# An antibody Fv against an immunity protein 63 domain-containing protein

The site on this immunity protein 63 domain-containing protein mixes charged side chains, hydrophobic patches on helices and exposed loop backbone. A binder has to cover the greasy parts while giving buried polar groups a substitute for the water they lose. The structures and binding outcomes here were computed, so experiments might tell a different story.

Target sequence: MNAKECMIEADKLLQKWSCYSIENRRYIEKIFNGSNRYDMMLNVDVMQKQAKIYVLERGVTIYEYRTERKEIVIYAVLRDIIGIISDTFIRDSYVDEKGYLHFTENVSNYRKKIADEAFSLMGEPYNEWNRQGIFYLGF

Starting Fv: VH: QVQLVQSGAEVKKPGASVKVSCKAFGYDFEYLIIHWVRQAPGQGLEWVGWILLEDGETNYAQKFQGRVTMTRDTSISTAYMELSRLRSDDTAVYYCARKRSNGLFIDIWGQGTMVTVSS VL: DIQMTQSPSSVSASVGDRVTIACRASESVTFAFNWYQQRPGKAPQLLIYAGQLLASGVPSRFSGSGSGTDFTLTINSLQPEDFATYYCQQLKNDLYTFGGGTKLEIK

The predicted pose of the binder on its target:
């Protein structure tokens, strides 16, 4: 498992989805950019035997997960990108003048429909993991 | 408020080039995509291409490949579209429009620039 | 390339009528699909995005539906300001394609 392989596979899967665009590919590059760690976003460091999936808050790791399984790394990336895109759709429709989302049942249903469509195109095991609601902490 | 203001109308002869500018006012350009869309008189909308303002990457409709060049100058918040080897059927209103960061739709349109190509 | 077929090309209707406009894509574009309104002499404006979500300030008499390849725009109880041209648009693969447009005219 290496970072370039994970990036290429995530990009290949996401290209099946209509909502995936060039700016999302730029974002994936930042996830794996080990020399420039980004605050409050997903970061992935790929090492010889395992990968570290983590989030920083003001330079401090607020959580991390380590895995030897490439599919878990790819799933974390897919979920992050699909989540950002899904939230952007909801944000543009239901954000108040201060930038806060007002969640309703209709908003939650739209978010879920978008994510389910995307993951159905990603295939297994990612589609089933999405149906089960697995987040990287649940492995 | 974000606003896109385009350069004025142009009259050109066949074979010439035209360069239309699009200046943005308001919030910053980080992760913005500027689209160019044209509309011939009495016709529908036709997408020309986009430019990603962060690094200048472009994507053009195949019809315009080889004739269109999109650039930007981030220091003055301005995007440009240049169309070369003009033909009479390039006569149209040319719109610039922006896509919001991480959005999947065009939300702000410029006023349009009429480009007339005649002998 | 994804082709967008919009129908009808024009429709005549009266204030208060209900109008439905259809758009078909040559391949699935679920959620990567928008509707725009263009009044004469004006730039287009976003009306509906992601197939069914109303843009800010758009009245509730407008609605979008559909998924995959088949989409519809419905206008309930037409108002005088609704007489305009409507365009569907897809954005799959960073390529943006508009439908041919539907001109809504007063009867």
């Amino acid at each position: 498992m290496n970072a370039k392989e994970c990036m290429i596979e995530a990009d290949k899967l996401l290209q099946k989805w209509s909502c995936y665009s060039i700016e999302n590919r730029r974002y994936i590059e930042k996830i794996f950019n080990g020399s420039n760690r980004y605050d409050m976003m997903l970061n992935v460091d790929v090492m010889q035997k395992q990968a570290k999936i983590y989030v920083l808050e003001r330079g401090v790791t607020i959580y991390e997960y380590r895995t030897e399984r490439k599919e878990i790394v790819i799933y974390a990336v897919l979920r992050d990108i699909i989540g950002i895109i899904s939230d952007t759709f909801i944000r543009d429709s239901y954000v108040d003048e201060k930038g806060y989302l007002h969640f309703t049942e209709n908003v939650s249903n739209y978010r879920k429909k978008i994510a389910d469509e995307a993951f159905s195109l990603m295939g297994e095991p990612y589609n089933e993991w999405n149906r089960q609601g697995i987040f990287y902490l649940g492995f | 408020q974000v606003q896109l203001v385009q350069s004025g109308a142009e009259v050109k002869k066949p074979g010439a080039s035209v360069k239309v500018s699009c200046k943005a006012f308001g919030y910053d350009f980080e992760y913005l995509i500027i689209h160019w869309v044209r509309q011939a008189p009495g016709q529908g909308l036709e997408w020309v291409g986009w430019i990603l303002l962060e690094d200048g990457e472009t994507n053009y409709a195949q019809k315009f490949q080889g004739r269109v060049t999109m650039t930007r100058d981030t220091s003055i918040s301005t995007a440009y579209m240049e169309l070369s080897r003009l033909r009479s059927d390039d006569t149209a209103v040319y719109y610039c429009a922006r896509k919001r960061s991480n959005g999947l739709f065009i939300d702000i349109w410029g006023q349009g620039t009429m480009v007339t190509v005649s002998s | 390339d994804i082709q967008m077929t919009q129908s009808p090309s024009s429709v005549s209707a009266s204030v208060g009528d209900r109008v439905t406009i259809a758009c078909r894509a040559s391949e699935s574009v679920t959620f990567a699909f928008n509707w725009y309104q263009q009044r004469p002499g004006k730039a287009p404006q976003l009306l509906i995005y992601a197939g069914q979500l109303l843009a800010s300030g758009v009245p509730s008499r407008f609605s979008g539906s559909g998924s995959g390849t088949d989409f519809t725009l419905t206008i309930n109880s037409l108002q005088p300001e609704d007489f305009a041209t409507y365009y569907c648009q897809q954005l799959k693969n960073d390529l943006y394609t508009f439908g041919g447009g539907t001109k809504l005219e007063i009867k």

Numbering runs sequentially along each chain, and binder residues are marked heavy or light. Each round was compared with the reference, the best design up to that point.

## The light chain around target S18 and Y110

Round 1 made light D94L, replacing an aspartate that lay against target S21 and I22 and hydrogen-bonded to the I22 backbone. The mutation seemed to leave predicted affinity lower, and it was dropped. The variant could not be placed reliably, but a leucine side chain cannot make that hydrogen bond, a plausible cost.

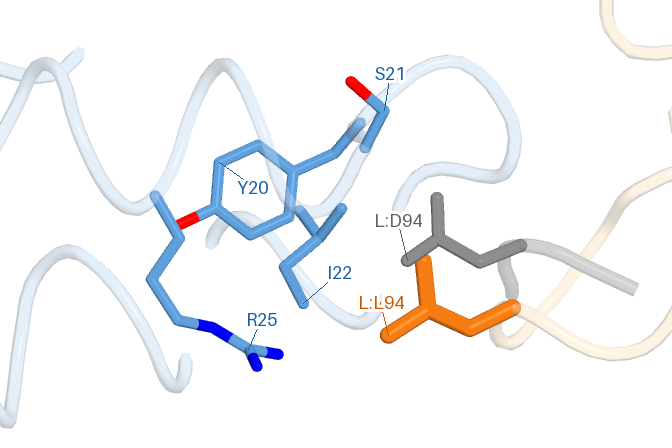
Light D94L near target S21 and I22, with the old side chain gray, the new one orange and target residues blue. Here and below, any dashes link polar atoms that lie close in one sampled model; the text counts only contacts that most of the models share.

Round 2 made light V29S, where the valine had only grazed target S18. With this mutation, predicted binding improved, and the variant became the reference. The serine hydrogen-bonded to target S18, light T30 to target E117, and light N93 to the backbone of target W17 and S18. A small polar residue probably let the neighboring loops settle against the target.

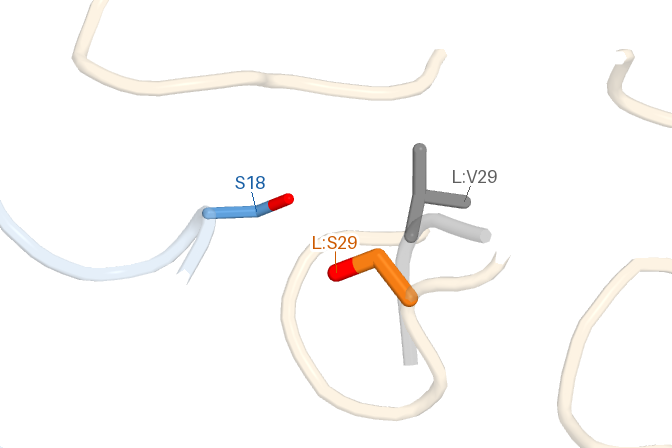
Light V29S beside target S18.

Round 3 made light A32Y at an alanine resting on target S18. Modelled engagement of the target waned sharply, and the alanine stayed. No dependable pose emerged, though the ring may have been too large for the space.

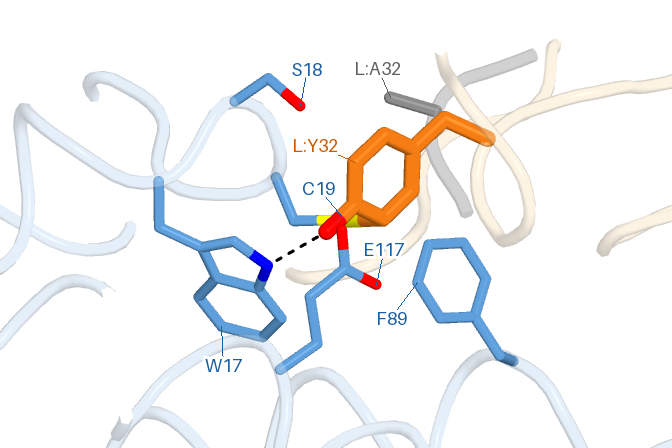
Light A32Y among target W17, S18, C19, F89 and E117.

Round 4 made light K92S, shortening a lysine that also leaned on target S18. For this variant, computed binding was about steady, and the reference stood. The serine hardly reached S18, while heavy Y31 met target K30 and light L53 met target F89. The lysine's contact appeared dispensable.

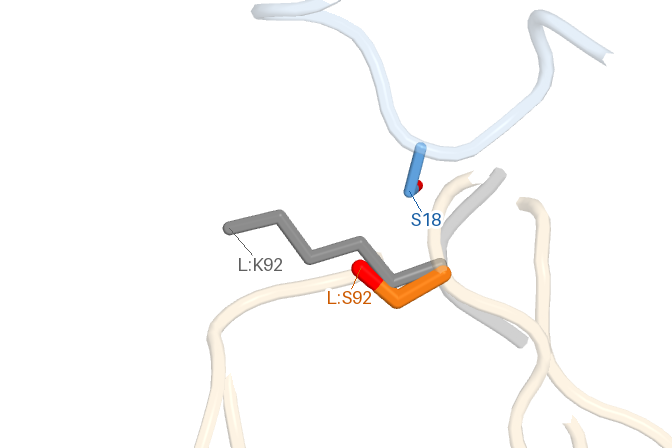
Light K92S beside target S18.

Round 5 made light Q52M, where the glutamine had brushed target Y110 and K113. The mutation seemed to leave predicted affinity about where it was, and it was not kept. Methionine settled against Y110, apparently too modest a gain to matter.

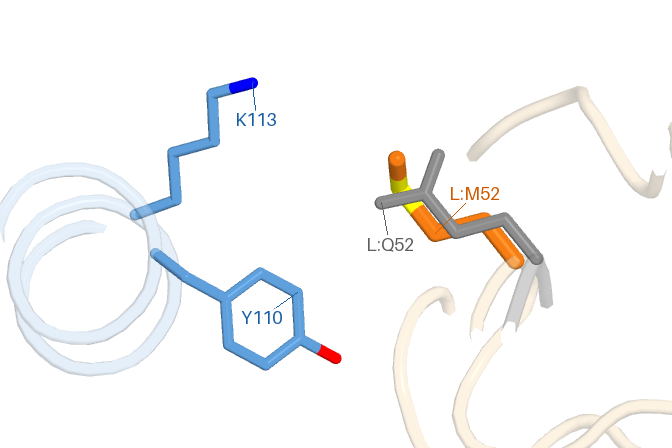
Light Q52M near target Y110 and K113.

Round 6 combined light F33L, K92N and D94N. Light F33 had no lasting target contact, light K92 touched target S18, and light D94 touched target S21 and bonded to the I22 backbone. With these mutations, predicted binding weakened greatly, and none was kept. The pose was uncertain. Rounds 1 and 4 cast more suspicion on losing the aspartate than the lysine, but light F33L could also have disturbed its loop.

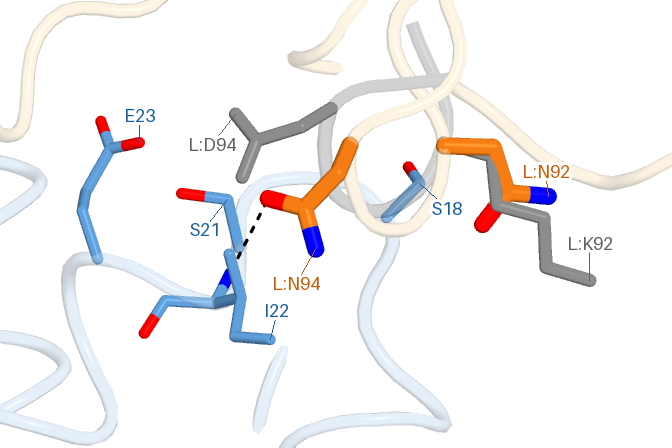
Light D94N and K92N near target S18, S21, I22 and E23.

## The heavy-chain loops and CDR-L1

Round 7 combined heavy N102L, heavy L104W and light A32F. Heavy N102 had hydrogen-bonded to target E23 and N24 and touched T88, heavy L104 had covered target C19 and F89, and light A32 had met target S18. Modelled engagement waned steeply, and the set was discarded. There was no trustworthy pose. Crowding by bulkier side chains was plausible, as in round 3, but no single mutation could be blamed.

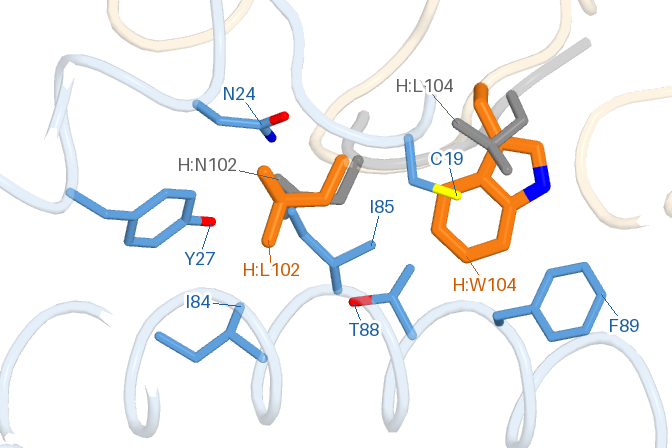
Heavy N102L and L104W near target C19, N24, I84, T88 and F89.

Round 8 combined heavy E54D, heavy D107N and light A32T. Heavy E54 had skimmed target K30, heavy D107 had no stable target contact, and light A32 sat on target S18. For this combination, predicted binding was higher, and all three entered the reference. Light T32 hydrogen-bonded to target S18 and touched C19, heavy D54 grazed target R26, and heavy N107 still lacked a steady partner on the target.

Elsewhere, heavy L104 reached target I85 and heavy F105 reached target D92. Light Y49 traded its bond to the target S93 backbone for packing, and light T30 lost its bond to target E117. The compact, polar threonine offered the likeliest explanation for the gain, although it was never tested alone.

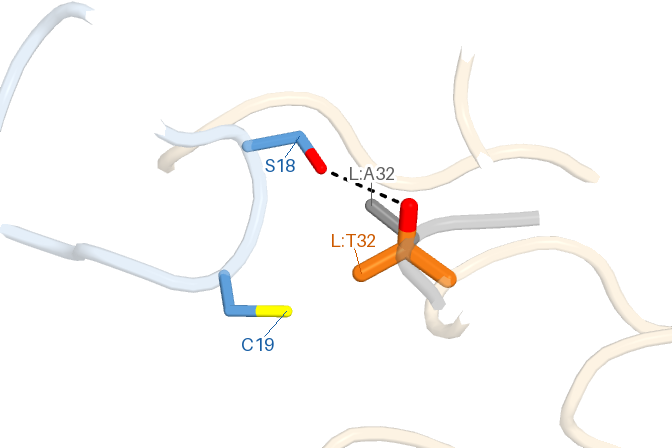
Light A32T beside target S18 and C19.

Round 9 made heavy D54E, restoring glutamate where the aspartate had grazed target R26. This seemed to leave computed affinity roughly unchanged, so the aspartate stayed. The glutamate skimmed target K30, which gained a salt bridge from heavy E30 and a hydrogen bond from heavy Y31. Heavy L104 let go of target I85, and light D94 lost its packing on target I22. The result suggested that heavy E54D had contributed little in round 8.

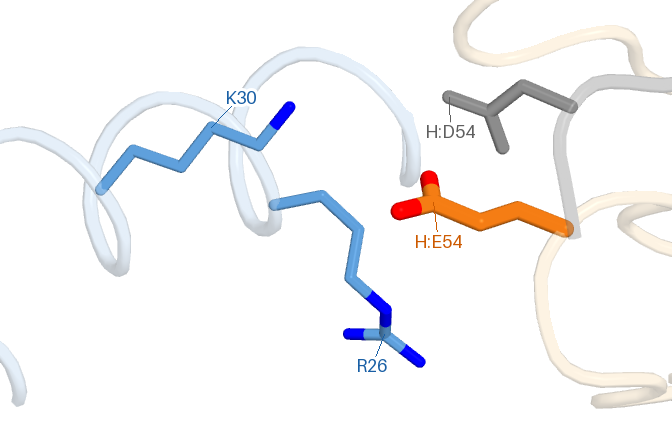
Heavy D54E near target R26 and K30.

Round 10 made light F31Y, at a ring nestled among target Y110, K113, I114 and E117. With the tyrosine, predicted binding weakened, and the phenylalanine was retained. The new ring lost K113 but kept the other contacts. Its hydroxyl may have been awkward to accommodate against the nonpolar parts of these side chains.

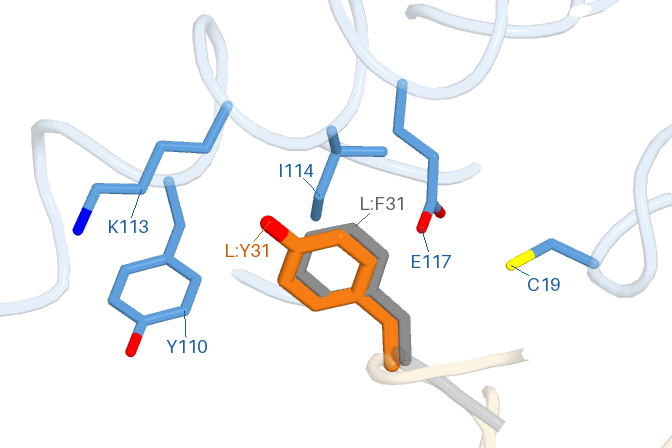
Light F31Y among target Y110, K113, I114 and E117.

## CDR-H3 and CDR-L2

Round 11 made heavy K99H, replacing a lysine salt-bridged to target E23. Predicted engagement by this variant waned severely, and the lysine stayed. No reliable pose was obtained. Histidine is shorter and mostly uncharged at neutral pH, so it probably could not sustain the bridge.

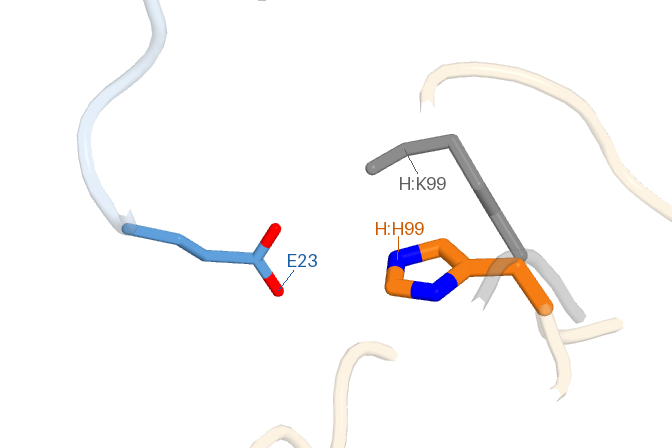
Heavy K99H near target E23.

Round 12 made heavy S101L, at a serine hydrogen-bonded to the same target E23. For this variant, modelled binding was much lower, and the reference held. Leucine touched E23 without bonding, while heavy N102 lost target I84 and heavy L104 lost target I85. Covering a carboxylate with hydrocarbon while removing its partner was the likely penalty.

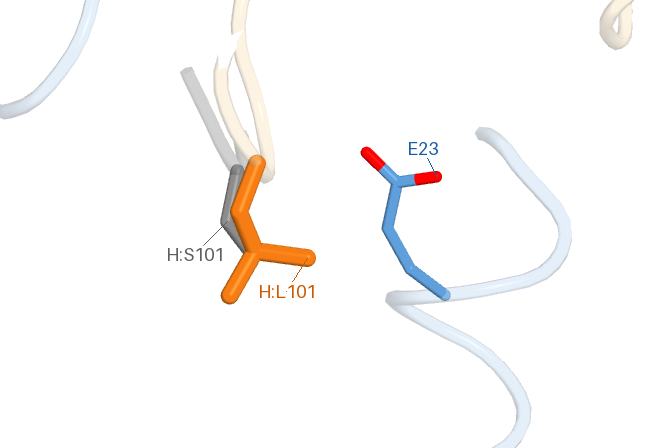
Heavy S101L beside target E23.

Round 13 made light Q52F, at a glutamine that by then hydrogen-bonded to target Y110. The mutation seemed to leave predicted affinity far lower, and it was rejected. The new ring lay on Y110, light F31 exchanged that residue for target F89, and heavy L104 lost target I85. Flexible methionine had been tolerated in an earlier reference, so the rigid ring may have mattered more than the missing bond.

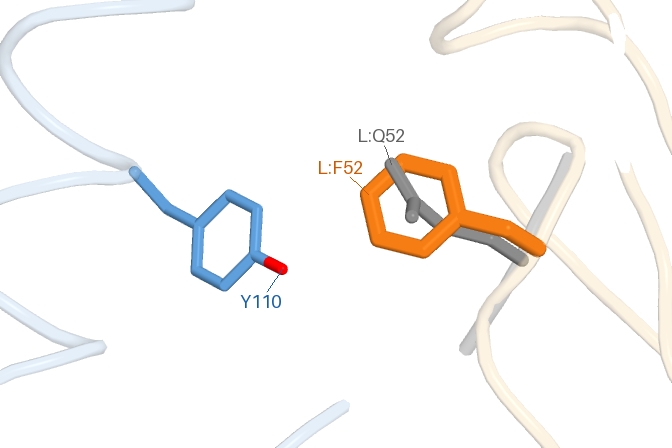
Light Q52F beside target Y110.

Round 14 made heavy N102A. The asparagine had made a backbone hydrogen bond with target E23, bonded to N24 and rested against I84 and T88. With alanine, predicted binding weakened greatly, and the asparagine was kept. The pose shifted, leaving the alanine a backbone hydrogen bond with target T88. The bonds from heavy S101 to target E23 and from light Q52 to target Y110 vanished, suggesting that the asparagine helped align the wider interface.

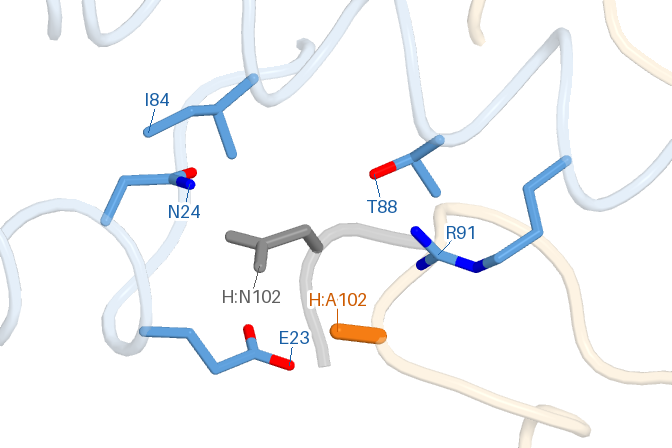
Heavy N102A near target E23, N24, I84 and T88.

Round 15 made heavy G103R, where the glycine had scarcely met target T88 and D92. Computed engagement waned sharply, and the glycine remained. Arginine pressed against both residues and formed a salt bridge with D92, but came close to the positive target R91. Heavy R100 lost its own bridge to D92, and heavy N102 lost its packing on target I84 and T88. The new bridge apparently just displaced an existing one while adding repulsion and bulk.

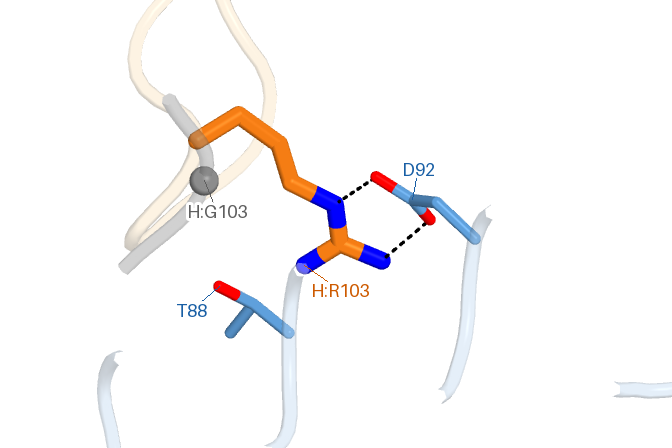
Heavy G103R near target T88 and D92.

Round 16 made light S56F, at a serine just within reach of target D96 and E97. For this variant, predicted binding was higher, and it became the reference. The ring spread across target S93, Y94, V95, D96 and H102, while light T32 and K92 gained packing on target S18. It probably covered surface that serine had been too small to use.

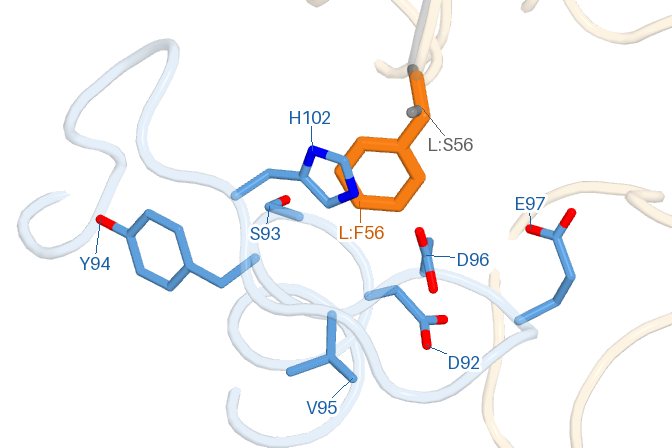
Light S56F near target S93, Y94, V95, D96 and H102.

## The whole interface

The best design was the round 16 variant, carrying light V29S, A32T and S56F with heavy E54D and D107N. Its predicted binding was far better than that of the starting Fv, and its interface was modelled with confidence.

Final Fv: VH: QVQLVQSGAEVKKPGASVKVSCKAFGYDFEYLIIHWVRQAPGQGLEWVGWILLDDGETNYAQKFQGRVTMTRDTSISTAYMELSRLRSDDTAVYYCARKRSNGLFINIWGQGTMVTVSS VL: DIQMTQSPSSVSASVGDRVTIACRASESSTFTFNWYQQRPGKAPQLLIYAGQLLAFGVPSRFSGSGSGTDFTLTINSLQPEDFATYYCQQLKNDLYTFGGGTKLEIK

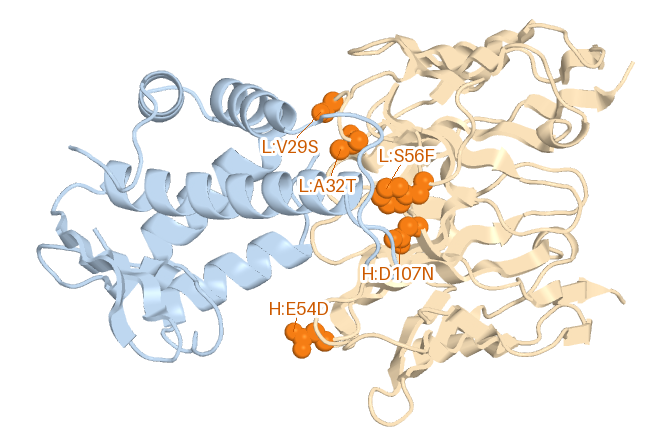
The final complex, with the target pale blue, the binder pale orange and side chains that differ from the start as orange spheres.

The predictions favored a closely fitted polar CDR-H3. Heavy K99 supplied a positive charge and heavy S101 a hydroxyl for target E23, heavy N102 spanned target N24, I84 and T88, and glycine at heavy 103 left heavy R100 paired with target D92. Along target S18 to I22, they favored small hydrogen-bonding residues: serine at light 29, aspartate at light 94 and, less certainly, threonine at light 32.

Phenylalanine was preferred at light 31, against the target helix from Y110 to E117, and at light 56, over target S93 to D96 and H102. Heavy 54 accepted either acid, light 92 tolerated serine, and light 52 tolerated methionine. The predictions argued against aromatic rings at light 32 or 52, an added hydroxyl at light 31, arginine beside target R91, and nonpolar replacements for light D94, heavy S101 or heavy N102.